User: The target is a T9SS type B sorting domain-containing protein from Flavobacteriaceae.

Target sequence: MVVEDENGCTAEAQINMEFIDIEIPNFFTPNDDGDNDTWVPENLEGFPRARVEVFDRYGRIITQFGHKGEWDGTYNGSLLPTGDYWYTITLDGGRQFVGNVTLYR

Starting nanobody, numbered sequentially along the chain: EVQLVESGGGLVQAGESLRLSCAASGSTIIDEAVGWYRQPPGKQREGVAAIMPNGLELYAESVKGRFAISKANAKNTVYLQMNSLRPEDTAVYYCKVEIDRREYWGQGTQVTVSS

Folding the sequences together gives this model.
């Protein structure tokens, strides 16, 4: 059962859905201080079939995750060094983004 | 000092091709991950393609099948072949590399595709 007013929620939700897209952070600082400790595109959870892949500077796969996942800057439990890591993000409907994210330690 | 210089941009009609070049001096880029990015008018910069040292090529979906990234080892240059250009490909195109934990960007080359 819907617990919110359809008119108010629908209007605001339609506006938000028209403008809610992922936002891709270009860095993170996995130092366990509570800020930017993981990397995940913002609003990724709104895309149930999303797939994220992260590669190191040599092109080797580091991690992959879906819409509820994130990356903590490790590979097989080992801390990865400061530097650029490359990604693909594939969303519903086949949209795919590529780029890099900087890990700072 | 490391410098990257993009070239090959210009004004073309939809459906035509351009080849962009990213020539590096001051360090080799052939053994590095190299990316192409673009900034369309009034929009944020977005990733277009990348080539990794192990040969992996990454492409944004909007350019897959139309653009091809490659490198010329002897010229210390990375290329972006852009085929079947569309007006939405209009942007300033930049190349980027990380060397010794520092990012280097070129100054950009304008690509304008008229309908």
């Amino acid at each position: 059962m819907v617990v919110e007013d359809e008119n108010g929620c629908t209007a605001e939700a339609q506006i938000n859905m028209e403008f809610i897209d992922i936002e891709i952070p270009n860095f993170f600082t996995p130092n366990d201080d509570g800020d930017n400790d993981t990397w995940v595109p913002e609003n990724l959870e709104g895309f149930p079939r999303a797939r994220v892949e992260v590669f190191d500077r040599y092109g080797r796969i580091i991690t992959q995750f879906g819409h509820k996942g994130e990356w903590d800057g490790t590979y097989n439990g080992s801390l990865l060094p400061t530097g650029d890591y490359w990604y693909t993000i594939t969303l519903d409907g086949g949209r795919q983004f590529v780029g890099n994210v900087t890990l700072y330690r | 000092e490391v410098q990257l210089v993009e070239s090959g941009g210009g004004l073309v009609q939809a459906g035509e091709s351009l080849r962009l070049s990213c020539a590096a001096s001051g360090s080799t880029i052939i053994d590095e991950a190299v990316g192409w990015y673009r900034q369309p008018p009034g929009k944020q910069r977005e990733g277009v393609a990348a080539i990794m040292p192990n040969g992996l090529e990454l492409y944004a979906e909007s350019v897959k099948g139309r653009f091809a990234i490659s490198k010329a080892n002897a010229k210390n240059t990375v290329y972006l072949q852009m085929n079947s250009l569309r007006p939405e490909d209009t942007a300033v195109y930049y190349c980027k590399v990380e060397i010794d934990r520092r990012e280097y960007w070129g100054q950009g080359t304008q690509v304008t595709v008229s309908s």

All structures and binding outcomes here are computer predictions, not measurements.

The binder's M52, in CDR2, rests against the target's G59 and W86. How would you describe the impact of M52Y on binding?

Reply: Strongly negative, the prediction says. The variant cannot be placed reliably on the target. A rigid ring may not fit where flexible methionine does. The starting design remains the incumbent, the best so far.

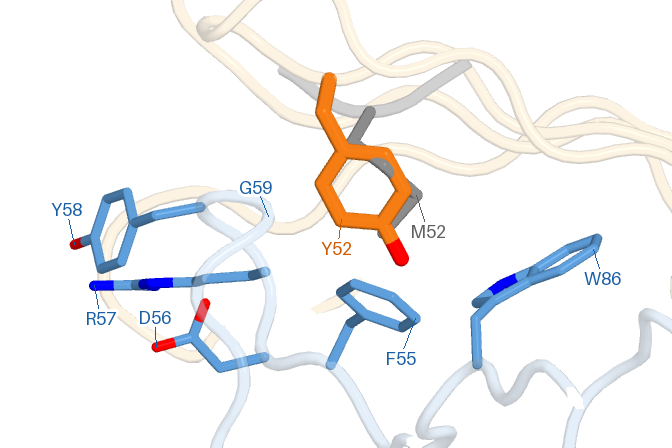
M52Y, with the old side chain gray, the new one orange and target residues, including F55, G59 and W86, blue. In every panel, a dashed line is a polar contact in that particular model; a bond that most other predictions lack is treated as absent in the text.

User: The binder's T28, in CDR1, has no steady contact. Its E103, in CDR3, lies against the target's like-charged D84 and hydrogen-bonds to N100 and T102. True or false: T28S+E103R would cost some binding.

Reply: True, binding is predicted to drop. S28 has no steady contact either, and R103 touches the target's D84 and T102 without the hydrogen bonds. Their loss may outweigh relief from charge repulsion, though the edits are not tested separately.

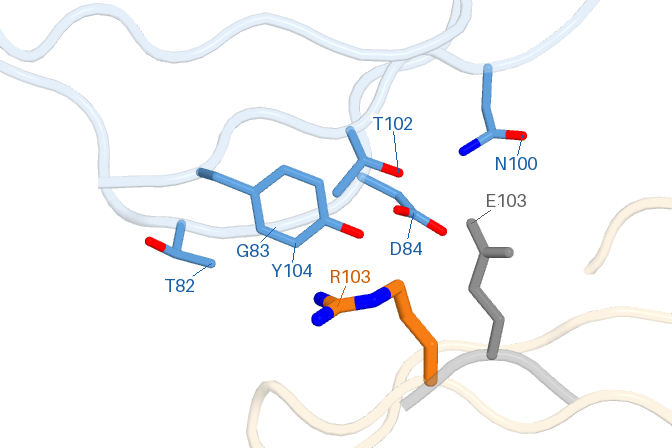
E103R beside the target's D84, N100 and T102.

User: The binder's K96, in CDR3, forms a salt bridge with the target's D84, and touches and hydrogen-bonds to N100. Does K96Y make a better or a worse binder?

Reply: A better binder, by prediction. Y96 hydrogen-bonds to the target's D84 and N100 and lies against both, as well as W86. Tyrosine probably compensates for the salt bridge by combining polar bonding with a broad aromatic surface. K96Y joins the incumbent.

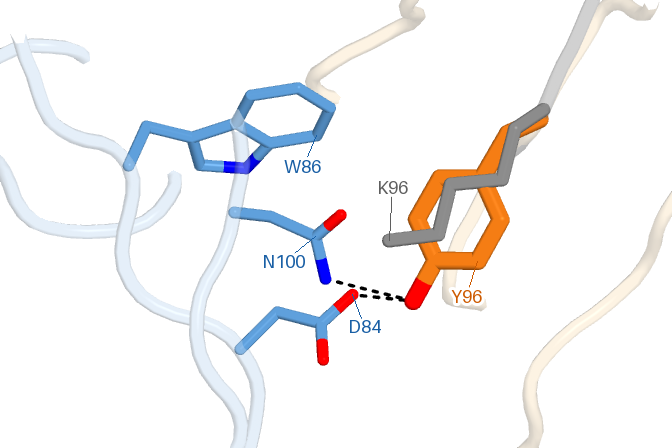
K96Y among the target's D84, W86 and N100.

User: In CDR2, the binder's N54 pairs backbone to backbone with the target's Y58, touches G59, and hydrogen-bonds through its side chain to both backbones. What impact does N54L have?

Reply: A negative one on predicted binding. L54 only grazes the target's Y58, and the hydrogen bonds disappear. Leucine is similar in size but lacks the amide that probably anchors this loop.

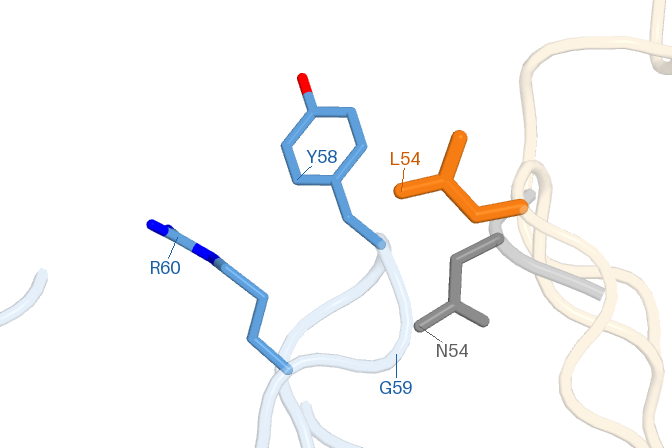
N54L near the target's Y58, G59 and R60.

User: The binder's A50, in CDR2, sits against the target's W86. True or false: A50M would weaken binding.

Reply: True, and the predicted loss is large. No dependable binding arrangement emerges. The space beside the target's W86 may be too shallow for methionine.

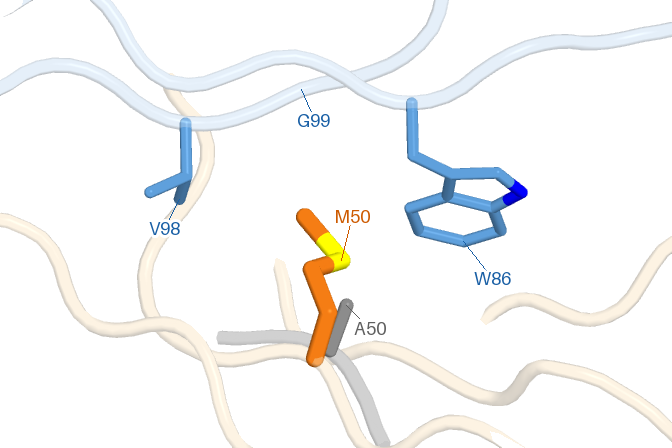
A50M with the target's W86, V98 and G99.

User: The binder's A33, in CDR1, also touches the target's W86. Is the binder better or worse with A33Y?

Reply: Far worse, as modelled. Its position on the target becomes uncertain, so I can only infer that tyrosine crowds a spot where alanine allows a close approach.

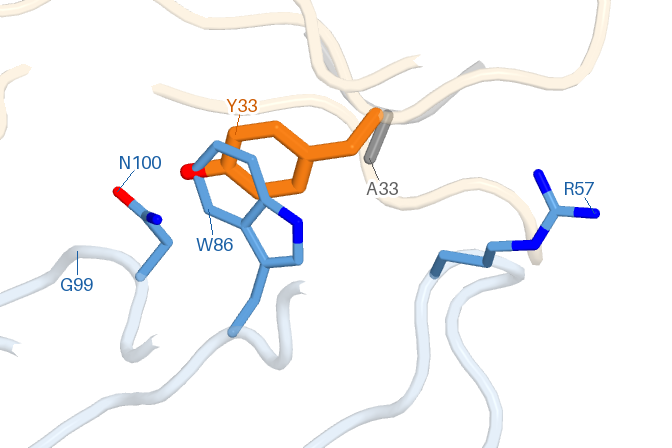
A33Y, laid onto the earlier design's pose, with the target's R57, W86, G99 and N100.

User: The binder's Y59, in CDR2, just brushes the target's Q96 and V98. How would Y59I affect binding?

Reply: Negligibly, according to the prediction. I59 brushes the same residues, with small contact shifts elsewhere, suggesting that this side chain contributes little. The incumbent keeps Y59.

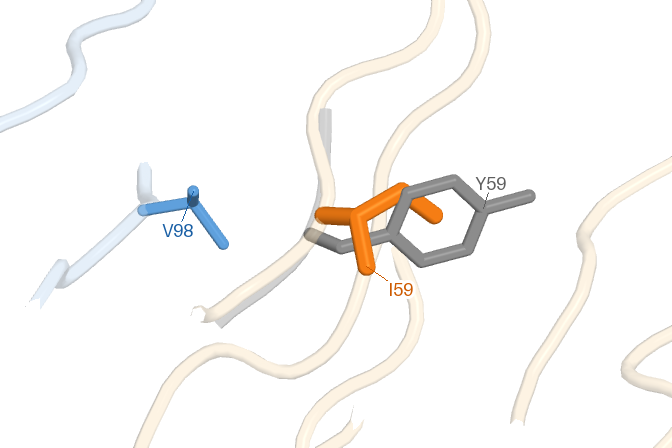
Y59I beside the target's V98.

User: In the incumbent, E103 sits near the target's D84 and hydrogen-bonds to T102. True or false: E103L would sacrifice some binding.

Reply: True, computed binding falls sharply. L103 touches the target's D84 but cannot hydrogen-bond to T102, and the binder's Y37, Y96 and E98 lose some packing. A greasy side chain seems poorly suited to this polar patch, even though it removes the like charge.

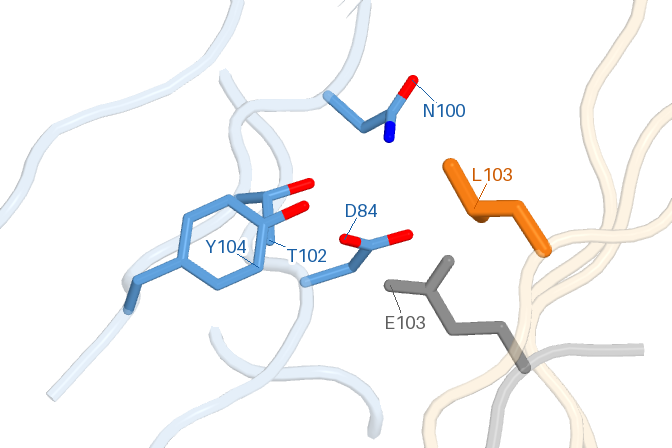
E103L near the target's D84, N100 and T102.

User: The binder's R101, in CDR3, hydrogen-bonds to the backbone of the target's T82, while E103 bonds to the target's T102, near D84. Does R101K+E103Q give a better or a worse binder?

Reply: A better one is predicted. K101 only skims the target's T82, while Q103 keeps the bond to the target's T102. Glutamine plausibly removes the repulsion while preserving a bond that arginine and leucine lose, but neither edit can be credited alone. Both enter the incumbent.

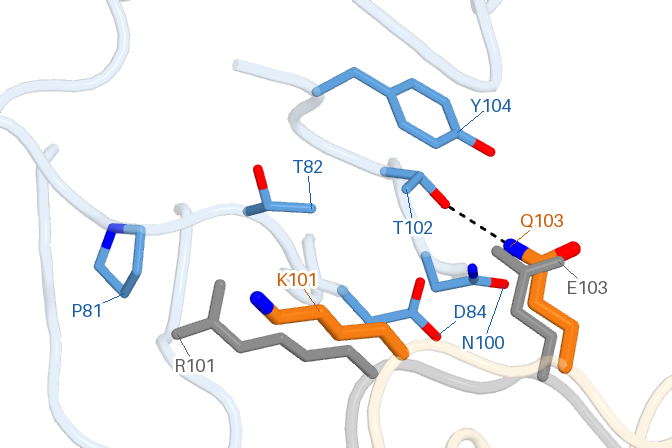
R101K+E103Q with the target's T82, D84 and T102.

User: The binder's P53, in CDR2, leans on the target's Y58. How would you describe the impact of P53V?

Reply: Positive, in the prediction. V53 contacts the target's R57 and Y58 and forms a backbone-to-backbone hydrogen bond with R57. The binder's D31 and A33 also engage that arginine, although its N54 loses the bond to the target's G59. Replacing proline frees a backbone NH and relaxes the loop's geometry, which may let it settle closer. The incumbent takes P53V.

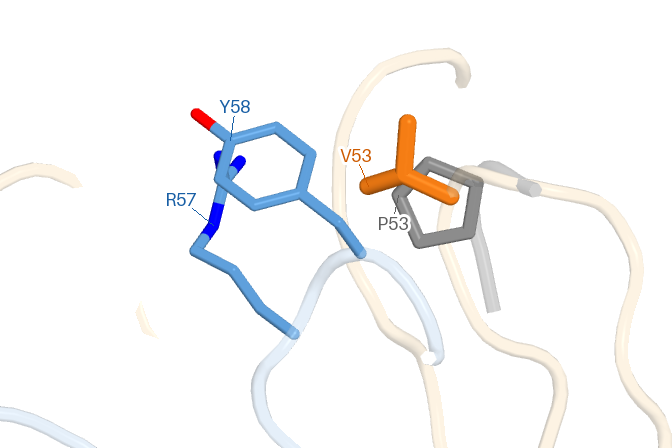
P53V beside the target's R57 and Y58.

User: The binder's E32, in CDR1, forms a salt bridge with the target's R57, and A50 touches the target's W86. True or false: E32W+A50S would cost binding.

Reply: True, a large loss is expected. W32 hardly reaches the target's R57, while S50 still meets the target's W86. The binder's L58, Y59 and E98 also lose contacts, though its K64 gains a hydrogen bond. The missing salt bridge is a plausible cause, but a hydroxyl beside the target's tryptophan could contribute too.

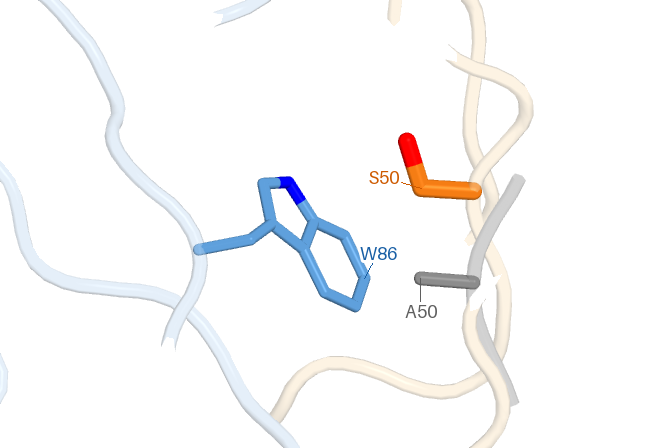
A50S beside the target's W86.

User: The binder's Y96 lies against the target's D84, W86 and N100, hydrogen-bonding to D84 and N100. Would Y96H leave it a better or a worse binder?

Reply: A worse binder, as computed. H96 keeps the bond to the target's D84 and the contact with W86 but loses N100. The binder's Q103 also switches its bond from the target's T102 to D84. Histidine may be too short to span the patch.

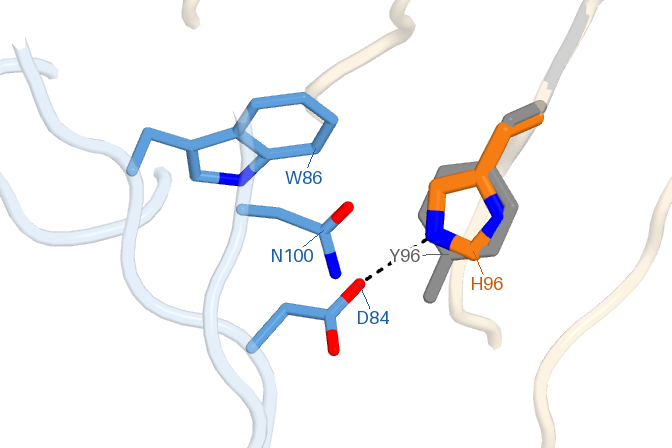
Y96H among the target's D84, W86 and N100.

User: The incumbent's Y96 spans that same patch, and its K101 skims the target's T82. What is the impact of Y96K+K101Y?

Reply: Negative for modelled binding. K96 regains its salt bridge to the target's D84 and bonds to N100, but misses W86. Y101 settles against the target's T82, and the binder's Q103 switches partners as before. The result agrees with the earlier preference for tyrosine at 96, though K101Y's share is unknown.

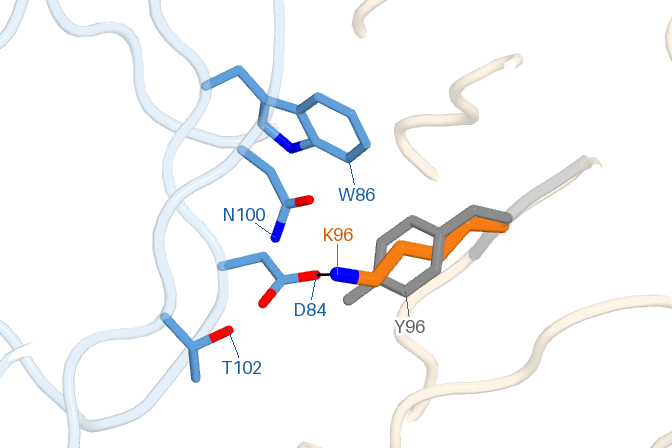
Y96K with the target's D84, W86, N100 and T102.

User: The binder's M52 now touches the target's R57 as well as G59 and W86. True or false: M52Y would cost this incumbent some binding.

Reply: True, the predicted cost is again large. The variant has no trustworthy placement, suggesting that the accumulated edits open no room for the ring.

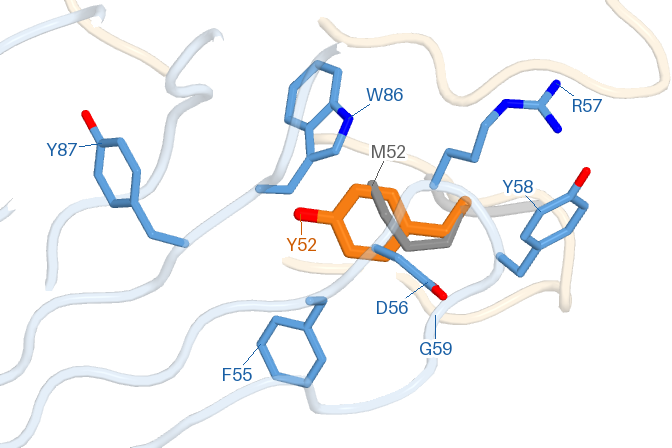
M52Y, laid onto the earlier design's pose, with the target's R57, G59 and W86.

User: The binder's A33 touches the target's R57 and W86. Its V53 touches the target's R57 and Y58, with a backbone bond to R57. Is A33Y+V53F a better or a worse binder?

Reply: Far worse, by prediction, with no reliable docking arrangement. A33Y alone is already very damaging in an earlier design, so this says little about phenylalanine at 53.

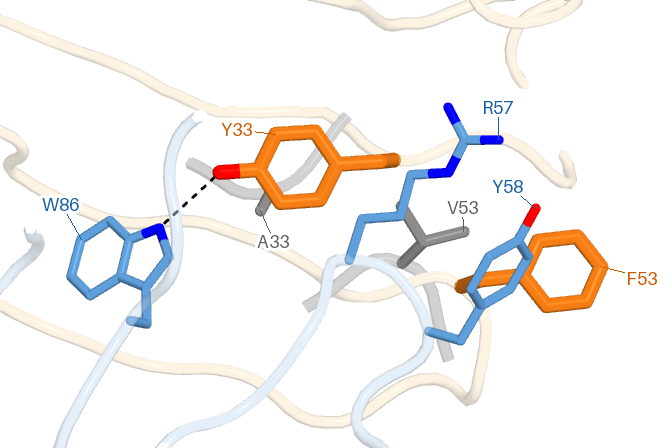
A33Y+V53F near the target's R57, Y58 and W86.

User: The binder's L58, in CDR2, nestles against the target's F55, T88 and V98. How would L58Q affect binding?

Reply: Very negatively, the model suggests. Where the variant sits is unclear. Glutamine's polar amide is probably a poor match for this largely hydrophobic strand surface.

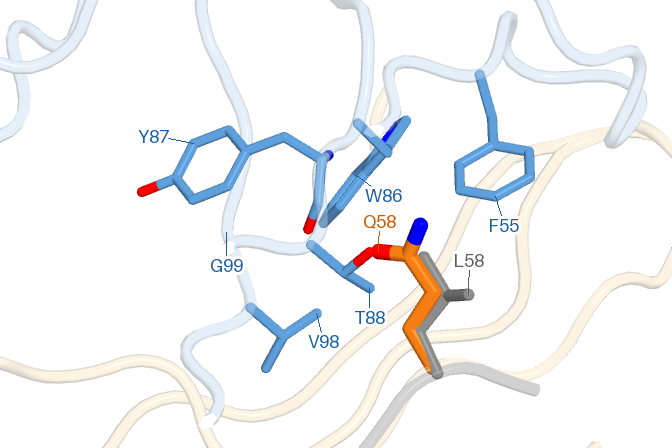
L58Q, laid onto the earlier design's pose, with the target's F55, T88 and V98.

User: Which design is best overall?

Reply: The incumbent carrying P53V+K96Y+R101K+E103Q. It is predicted to bind far better than the start, with a confidently modelled interface.

Its sequence: EVQLVESGGGLVQAGESLRLSCAASGSTIIDEAVGWYRQPPGKQREGVAAIMVNGLELYAESVKGRFAISKANAKNTVYLQMNSLRPEDTAVYYCYVEIDKRQYWGQGTQVTVSS

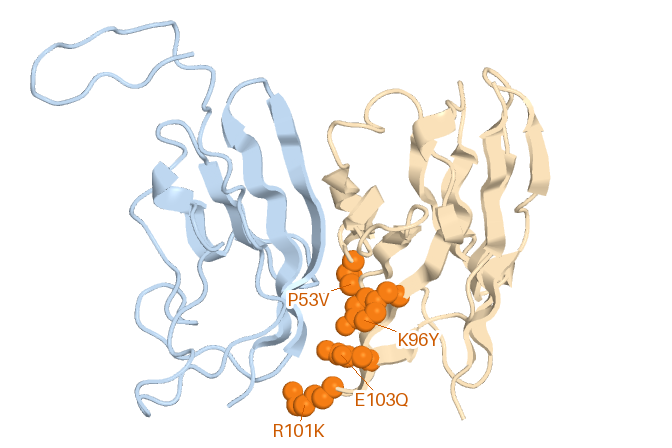
The whole final complex, with the target pale blue, the binder pale orange and side chains that differ from the start as orange spheres.

User: What does this target want from a binder?

Reply: The predictions favor a close fit around the target's W86, with small side chains at binder positions 33 and 50 and flexible methionine at 52. Nearby, the target's F55, T88 and V98 suit hydrophobic leucine at binder position 58.

Along the target's loop from R57 to G59, they favor a binder with valine and its free backbone NH at 53, a hydrogen-bonding amide at 54 and probably an acid at 32. Around the target's D84, N100 and T102, they favor tyrosine at binder position 96 and a side chain at 103 that bonds to the target's T102, such as glutamine. The binder's Y37, E61 and E98 also carry contacts, but no variant tests them.

The predictions argue against bulk at binder positions 33, 50 and 52, a polar side chain at 58, and leucine in place of the hydrogen-bonding groups at 54 and 103.